# Minibinder design against a bacterial DUF2313 protein

The binder covers a broad surface of a bacterial DUF2313 domain-containing protein, where helices and loops present a mix of aromatic, aliphatic and charged side chains. It is a 72-residue minibinder with three helices. All structures and changes in binding described here are predictions, not measurements.

Target sequence: MNEYKLMIAPFHHNGFRSLSKKQAEESFHWYVGQSKERIEQLYEYAQSTGGAAFLCEYTPDSLIELWNWFETQIDMVAKSEEEYQAELKQFPEWMHDSISKKRFSVRTLAITTDISFYFAETFIKHNPMVRWGYFTKPKNEVSVNMPVLLGFRSNMKLDPRRIVSVCASESSEQHDKNRLRNAYRTWTKYTAETTPNIADTFRL

Starting binder: MGKLSIIEMASLFFSELSSDEKSIGKKFFEYLRKNGLFSSSKLSDDEIDEVIDFLKKLIEYEDNKRFSFLFR

This is the structural model for those sequences.
């Protein structure tokens, strides 16, 4: 099987910030509800495309062989001149040297999304205080209305899609099969308290 | 060489820090200055807020691009 089915929402919106509270709730439940089927496709596709070493065991170490396979799947396409020029207009001129003329193919983005589901479910399995969630306010906060992982210290929010996307961008420049597993380890540091909260300290 | 884009660096700084936006804004400013994008050696509180606002716009832009295929 060489075709990678895209995950397409059964509803339309023009970006997460503009979602109403009801739209954010519907988007969240739809998105998280896709997780099982997306991970199943990811596993089956990896098995048929040279990723047999990825065992889909939901362990941090399983991220190594998943990423090693994913690095063979990265597909970059040239932006059209229209697309590139329109993108430049979104940024001040001093940033223009930093705007890439290439982007990930839609297939690569779909695979990174499915890897982010696997990353998130692996994280939840081993960190029971962590769970899927979303927030609708304040409207100017990063990740508003987006499905994220909650339960980290200091009310930090992990966006698994953003973590995987940064790893994918780094891997497009230089391979490192440990990259995603190392990101997992970094984020586990934010689930542990370095000191108990005040209530725990004075409990009893 | 394998230099992360400003957008990728913004996402990385935001992902690895507490919710203290001032601290995140200062680190992002130092990244910009080190890469020759600002000449000032210090920031006022208003300038830090402007950098934070810019950082948020970069992250939102990248998120919308990366999610766009999901929502037709």
């Amino acid at each position: 099987m060489n075709e990678y089915k895209l995950m397409i929402a059964p509803f339309h919106h023009n970006g997460f910030r503009s979602l109403s509270k009801k739209q954010a709730e519907e988007s969240f439940h739809w998105y998280v509800g896709q997780s099982k089927e997306r991970i199943e496709q990811l596993y089956e596709y990896a098995q048929s495309t040279g990723g047999a070493a990825f065992l889909c065991e939901y362990t941090p170490d399983s991220l190594i062989e998943l990423w090693n396979w994913f690095e063979t799947q990265i597909d970059m396409v040239a932006k059209s001149e229209e697309e590139y020029q329109a993108e430049l207009k979104q940024f001040p001129e001093w940033m223009h040297d930093s705007i890439s003329k290439k982007r990930f193919s839609v297939r690569t983005l779909a695979i990174t999304t499915d890897i982010s589901f696997y990353f998130a479910e692996t994280f939840i399995k081993h960190n029971p205080m962590v769970r899927w969630g979303y927030f609708t306010k304040p409207k100017n906060e990063v990740s508003v209305n987006m499905p994220v992982l909650l339960g980290f210290r200091s009310n930090m929010k992990l966006d698994p899609r953003r973590i995987v996307s940064v790893c994918a961008s780094e891997s497009s420049e230089q391979h490192d099969k440990n990259r995603l597993r190392n990101a997992y380890r970094t984020w586990t540091k934010y689930t542990a308290e370095t000191t108990p909260n005040i209530a725990d300290t004075f409990r009893l | 060489m394998g230099k992360l884009s400003i957008i990728e660096m913004a996402s990385l700084f935001f992902s690895e820090l507490s919710s203290d936006e001032k601290s995140i804004g200062k680190k992002f400013f130092e990244y910009l200055r080190k890469n020759g994008l600002f000449s000032s050696s210090k920031l006022s509180d208003d300038e830090i807020d402007e950098v934070i606002d810019f950082l948020k716009k970069l992250i939102e832009y990248e998120d919308n691009k990366r999610f766009s295929f999901l929502f037709r």

Each mutant is made from the best design so far and compared with it. Replacements are always in the binder.

## 1. E8→D

The predicted outcome of E8→D for engagement of the target is essentially no change. In the binder's first helix, E8 lies against target S169 and hydrogen bonds to it. The shorter aspartate keeps that bond and rests against target V166, so either acid appears to serve. E8 stays.

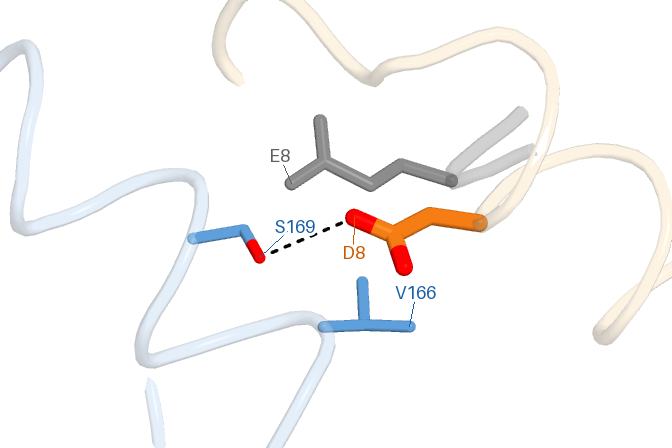
E8→D beside target V166 and S169, with the old side chain in gray, the new one in orange and target residues in blue. Only one of the repeated predictions is pictured each time, with dashes for its possible hydrogen bonds; the discussion ignores those that don't recur across predictions.

## 2. L37→F/I59→E/K65→H

Should L37→F/I59→E/K65→H be adopted, the target is predicted to be held far more weakly. Beforehand, the binder's loop residue L37 touches target W94, while in its third helix I59 meets target V142 and K65 only grazes target E83. The mutant has no reliable modelled placement, so its contacts are unknown. Putting a charge against a valine is a plausible cost, but no replacement can be singled out. All three are dropped.

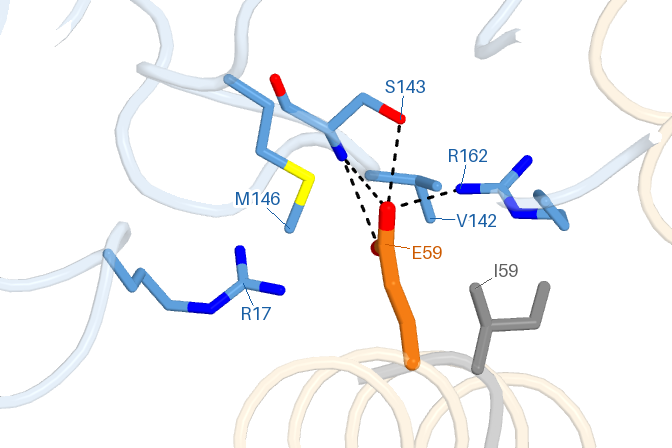
I59→E with target R17, V142, S143, M146 and R162.

## 3. E60→K

The E60→K change seems to hurt predicted binding. E60, in the binder's third helix, forms a salt bridge with target R17. The lysine mutant cannot be placed with confidence, but the likely explanation is that reversing the charge turns an attraction into a repulsion. E60 is kept.

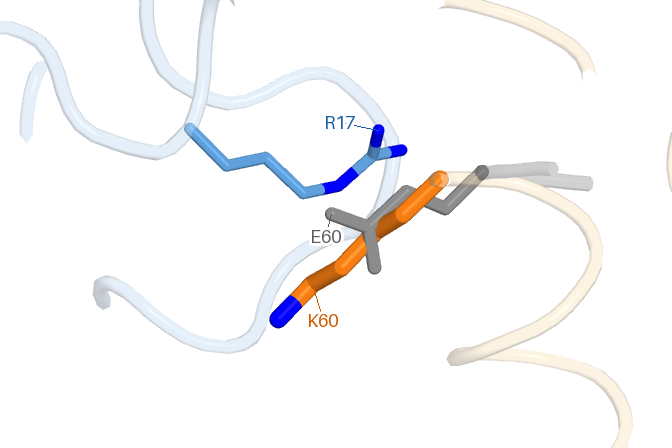
E60→K beside target R17.

## 4. G2→H/E8→Q/K65→P

The predicted outcome of G2→H/E8→Q/K65→P is a large loss. In the unchanged binder, G2 near the N-terminus brushes target E173, E8 bonds to target S169, and K65 makes little contact. No dependable arrangement of the mutant complex emerges. Proline lacks a backbone NH and could disrupt the third helix at position 65, although the other replacements may contribute. None is retained.

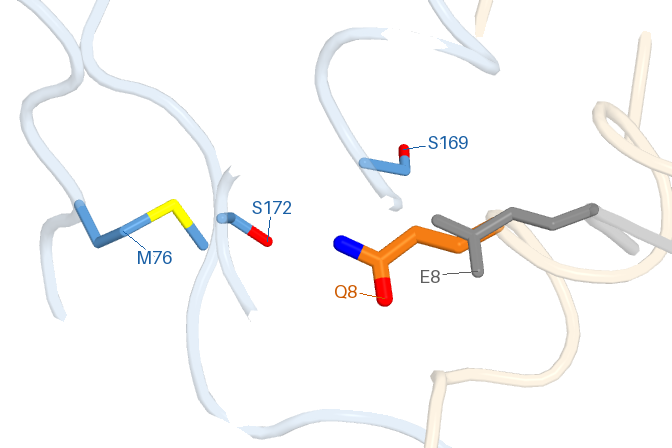
E8→Q with target M76, S169 and S172.

## 5. E8→S/K26→R/F69→Y

With E8→S/K26→R/F69→Y, the target is expected to be held about equally tightly. Binder S8 touches target V166 but gives up the hydrogen bond to target S169. Position 26, in the second helix, has no lasting target contact with either side chain.

Near the end of the third helix, Y69 keeps the phenylalanine's contacts with target V106, L109 and A110, and adds a hydrogen bond to target T113. The gained and lost bonds may cancel, or neither may matter much. The best design so far stands.

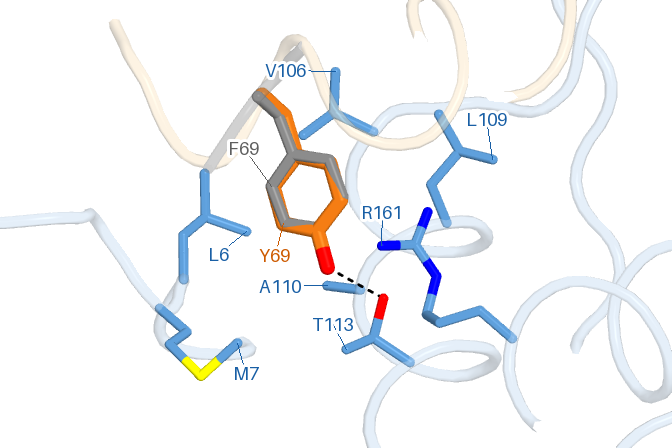
F69→Y among target L6, M7, V106, L109, A110, T113 and R161.

## 6. I7→P

The I7→P change seems to help predicted binding. Binder I7 touches target F91, whereas proline also reaches target M95 and I99. Elsewhere, binder I6 gains a backbone hydrogen bond to target S98, binder F38 meets target W94 and binder S19 meets target M156, while binder F54 leaves target P92.

Position 7 is in the opening turn of the first helix, where proline is usually well tolerated. Its rigid ring probably seats this end of the helix against the hydrophobic patch. The mutant becomes the best design so far.

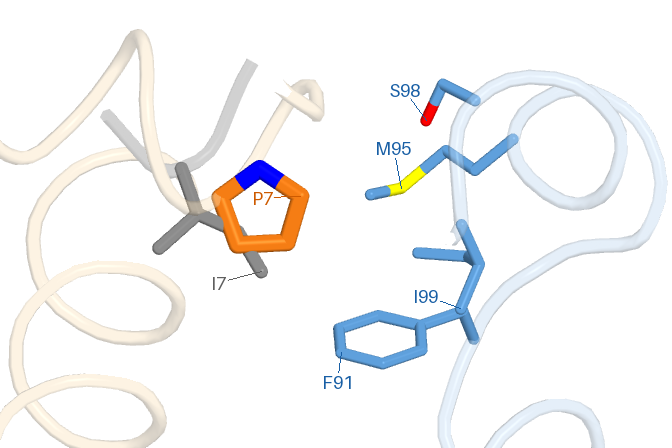
I7→P with target F91, M95, S98 and I99.

## 7. L12→K/F71→Q

The predicted outcome of L12→K/F71→Q is an improvement. In the binder's first helix, K12 preserves the leucine's contact with target V166 and adds a salt bridge to target E170. Lysine suits such a spot, with a hydrocarbon stem for the valine and a charged tip for the acid.

In the binder's tail, F71 lies against target A9, F11 and H13. Glutamine instead touches target H12 and hydrogen bonds to the backbone of target H13. Either replacement could account for the gain, and both are carried forward.

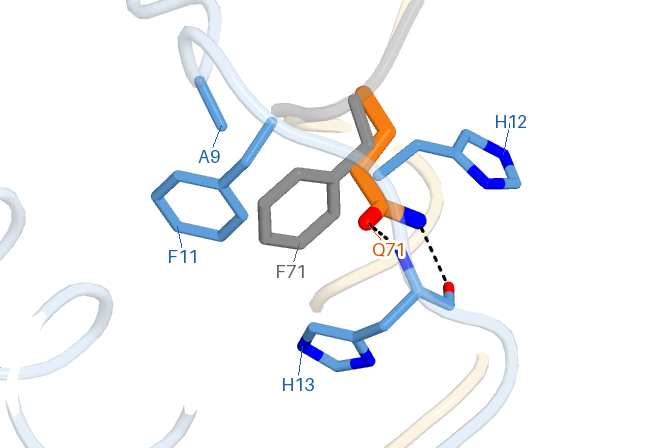
F71→Q beside target A9, F11, H12 and H13.

## 8. L17→P/L37→F/R66→N

Should L17→P/L37→F/R66→N be adopted, the target is predicted to be held more tightly. In the loop after the binder's first helix, L17 has no stable contact, but proline settles against target T186, W187 and Y190. Binder F37 touches target W94 as leucine does, which suggests that this replacement alone does not explain the loss in mutant 2.

In the third helix, R66 sits close to the like-charged target R162. Asparagine removes that pairing, keeps the backbone hydrogen bond to target R161 and bonds to target S165. Both the proline's fit and the relief of repulsion may help. All three replacements are kept.

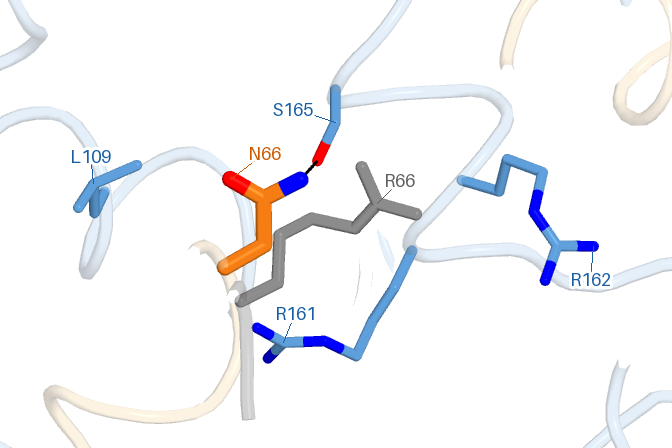
R66→N with target L109, R161, R162 and S165.

## 9. K57→Y/L70→I/Q71→Y

The K57→Y/L70→I/Q71→Y change seems to help the modelled interaction. In the binder's third helix, K57 has no regular partner, while tyrosine lies against target F91 and hydrogen bonds to the backbone of target Q90. Binder I70 retains the leucine's contact with target M7 and its backbone pairing with target A9, and also reaches target W30.

Binder Y71 trades the glutamine's bond to target H13 for a backbone bond to target H12, and nestles among target A9, F11, H13, F16 and W30. Meanwhile, binder N66 loses its bond to target R161 and touches target L109. Fuller coverage of aromatic surfaces probably explains the gain, though the contributions cannot be separated. This becomes the best design so far.

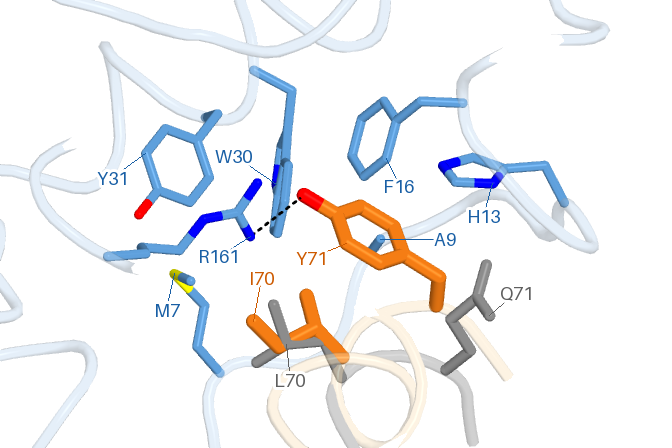
Q71→Y and L70→I with target M7, A9, H13, F16, W30, Y31 and R161.

## 10. F38→K

The predicted outcome of F38→K is no appreciable change. The binder's loop residue F38 touches target W94, and lysine gives up that contact. Binder I6, L32, F37 and F54 also surround this tryptophan, which may make F38 dispensable. The replacement is not taken up.

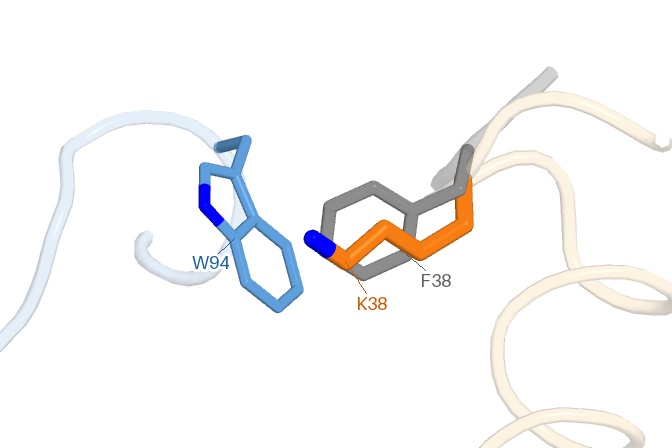
F38→K near target W94.

## 11. K65→Q

With K65→Q, the target is expected to be held about as tightly as before. Binder K65 only skims target L109, and glutamine makes similarly faint contact with target E87 and L109. This third-helix position appears peripheral enough to accept a neutral polar side chain. K65 remains.

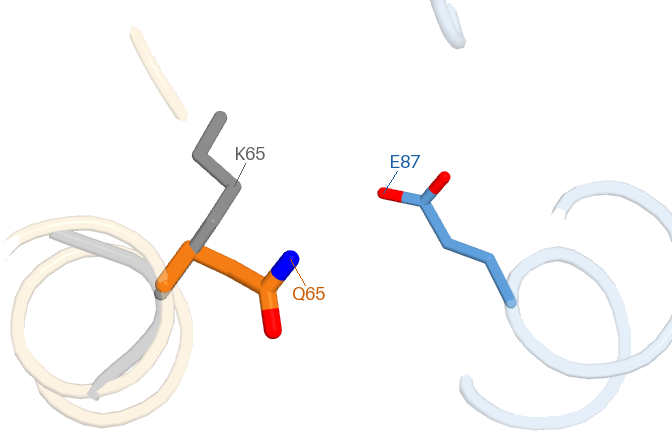
K65→Q near target E87.

## 12. S40→D

The S40→D change seems to do nothing to predicted binding. Neither side chain at this binder loop position has a persistent target contact, so the new charge presumably faces solvent. Binder L58 loses touch with target M95 without evident cost. S40 stays.

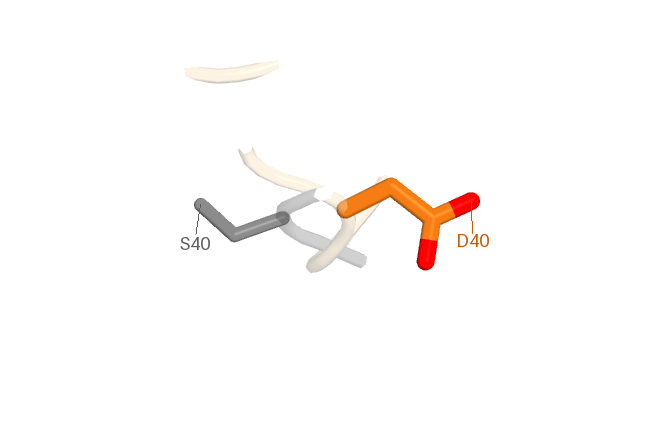
S40→D, with no target residue close enough to be drawn.

## 13. S5→L/P17→W/N66→I

The predicted outcome of S5→L/P17→W/N66→I is a large loss. Binder L5 lies against target S98 and S100, where serine only grazes S98. Binder W17 loses the proline's contacts with target T186, W187 and Y190, and binder I66 touches target R161 and S165 instead of L109.

Next to position 5, binder I6 leaves target W94, and binder P7 leaves target F91 and I99. Loosening both ends of the first helix could explain the loss, but no single replacement can be blamed. All are discarded.

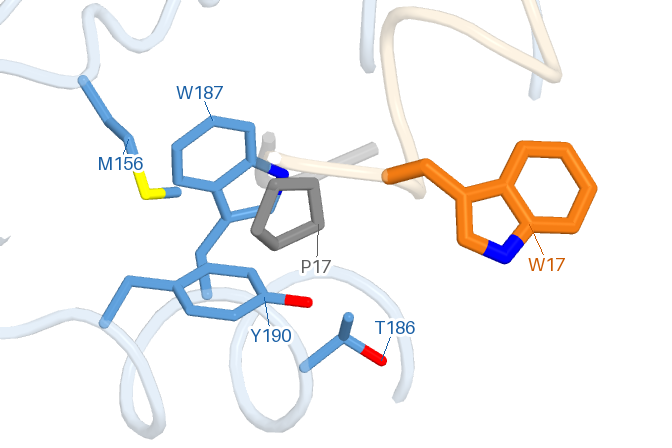
P17→W with target M156, T186, W187 and Y190.

## 14. S18→Y

Should S18→Y be adopted, the modelled hold on the target stays about the same. Binder S18, in the loop after the first helix, just brushes target M156, and tyrosine does little more against target V142 and M156. The ring apparently finds no snug site, and small contact gains and losses elsewhere have no clear net effect. S18 is retained.

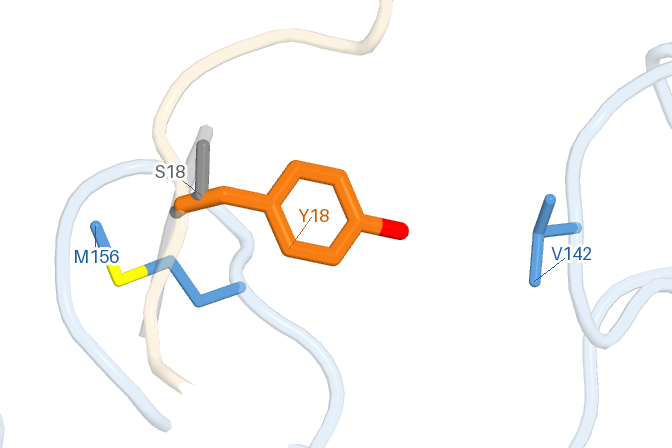
S18→Y near target V142 and M156.

## 15. I6→N

The I6→N change seems to hurt predicted binding. At the start of the binder's first helix, I6 rests against target W94, M95 and S98, with a backbone hydrogen bond to S98. Asparagine abandons this site and bonds to target E173.

The neighboring segment rearranges: binder L4 moves from target S169 and E170 to M95, and binder P7 loses target F91. The new polar bond apparently cannot make up for losing isoleucine's hydrophobic fit. I6 is kept.

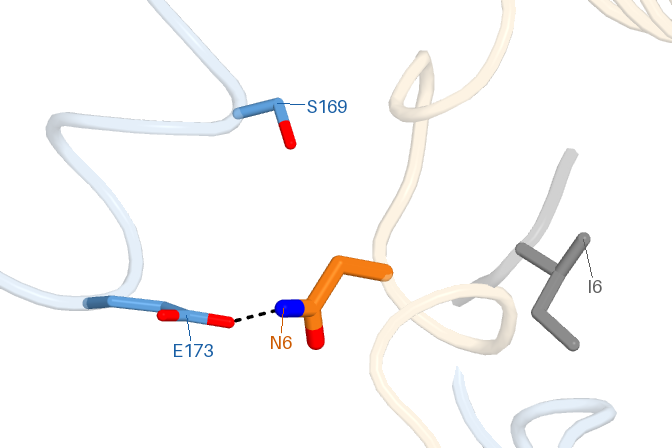
I6→N with target S169 and E173, showing the old binder laid onto the new pose.

## 16. S11→A/D63→E

The predicted outcome of S11→A/D63→E is essentially no change. In the binder's first helix, S11 touches target R162, while alanine only skirts target R162 and V166. In the third helix, E63 reproduces the aspartate's salt bridge with target R162 and its proximity to the like-charged target D159. The preserved charge pattern probably explains the tie. Neither replacement is adopted.

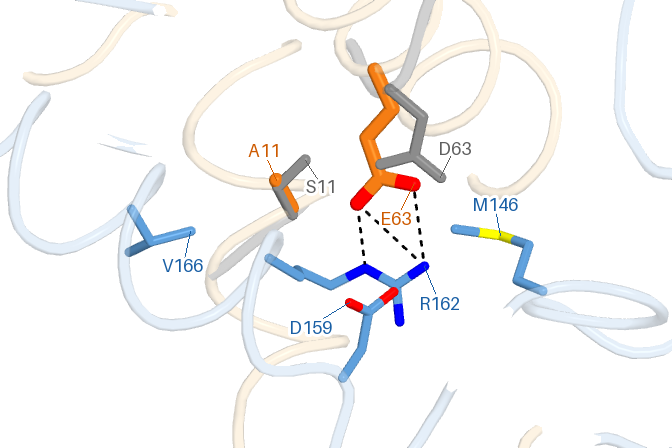
D63→E and S11→A with target M146, D159, R162 and V166.

## The final design

The best design overall is mutant 9, which differs from the start by I7→P/L12→K/L17→P/L37→F/K57→Y/R66→N/L70→I/F71→Y. It is predicted to bind far better than the starting binder, and its interface is modelled with confidence.

Final binder: MGKLSIPEMASKFFSEPSSDEKSIGKKFFEYLRKNGFFSSSKLSDDEIDEVIDFLKYLIEYEDNKNFSFIYR

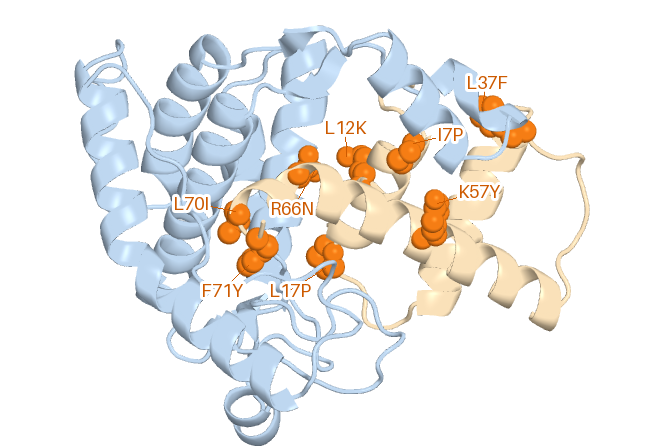
The final complex, with the target in pale blue, the binder in pale orange and side chains that differ from the start as orange spheres.

## What this target wants from a binder

The predictions favor close hydrophobic coverage of target F91, W94, M95 and I99. Single replacements support isoleucine over asparagine at binder position 6 and proline over isoleucine at 7. Binder F54, Y57, L58 and Y61 cover the same patch from the third helix.

Other favored features come from combined replacements and are individually less certain. These are a compact binder P17 against target W187 and Y190, a branched I70 beside target M7 and W30, and an aromatic Y71 near target F11, F16 and W30. Binder position 69 accommodates either aromatic ring tried against target V106, L109 and A110.

Favored designs also match the target's charges. The clearest case is an acid at binder position 60 facing target R17. They also carry an acid at 63 for target R162, lysine at 12 for target E170, and a neutral asparagine at 66.

The predictions argue against a positive charge at binder position 60 and a small polar side chain at 6. Glutamate at 59, proline at 65 and tryptophan at 17 are suspect, though each appears only alongside other replacements. Little is expected from further changes like those tried singly at binder positions 8, 18, 38 and 40.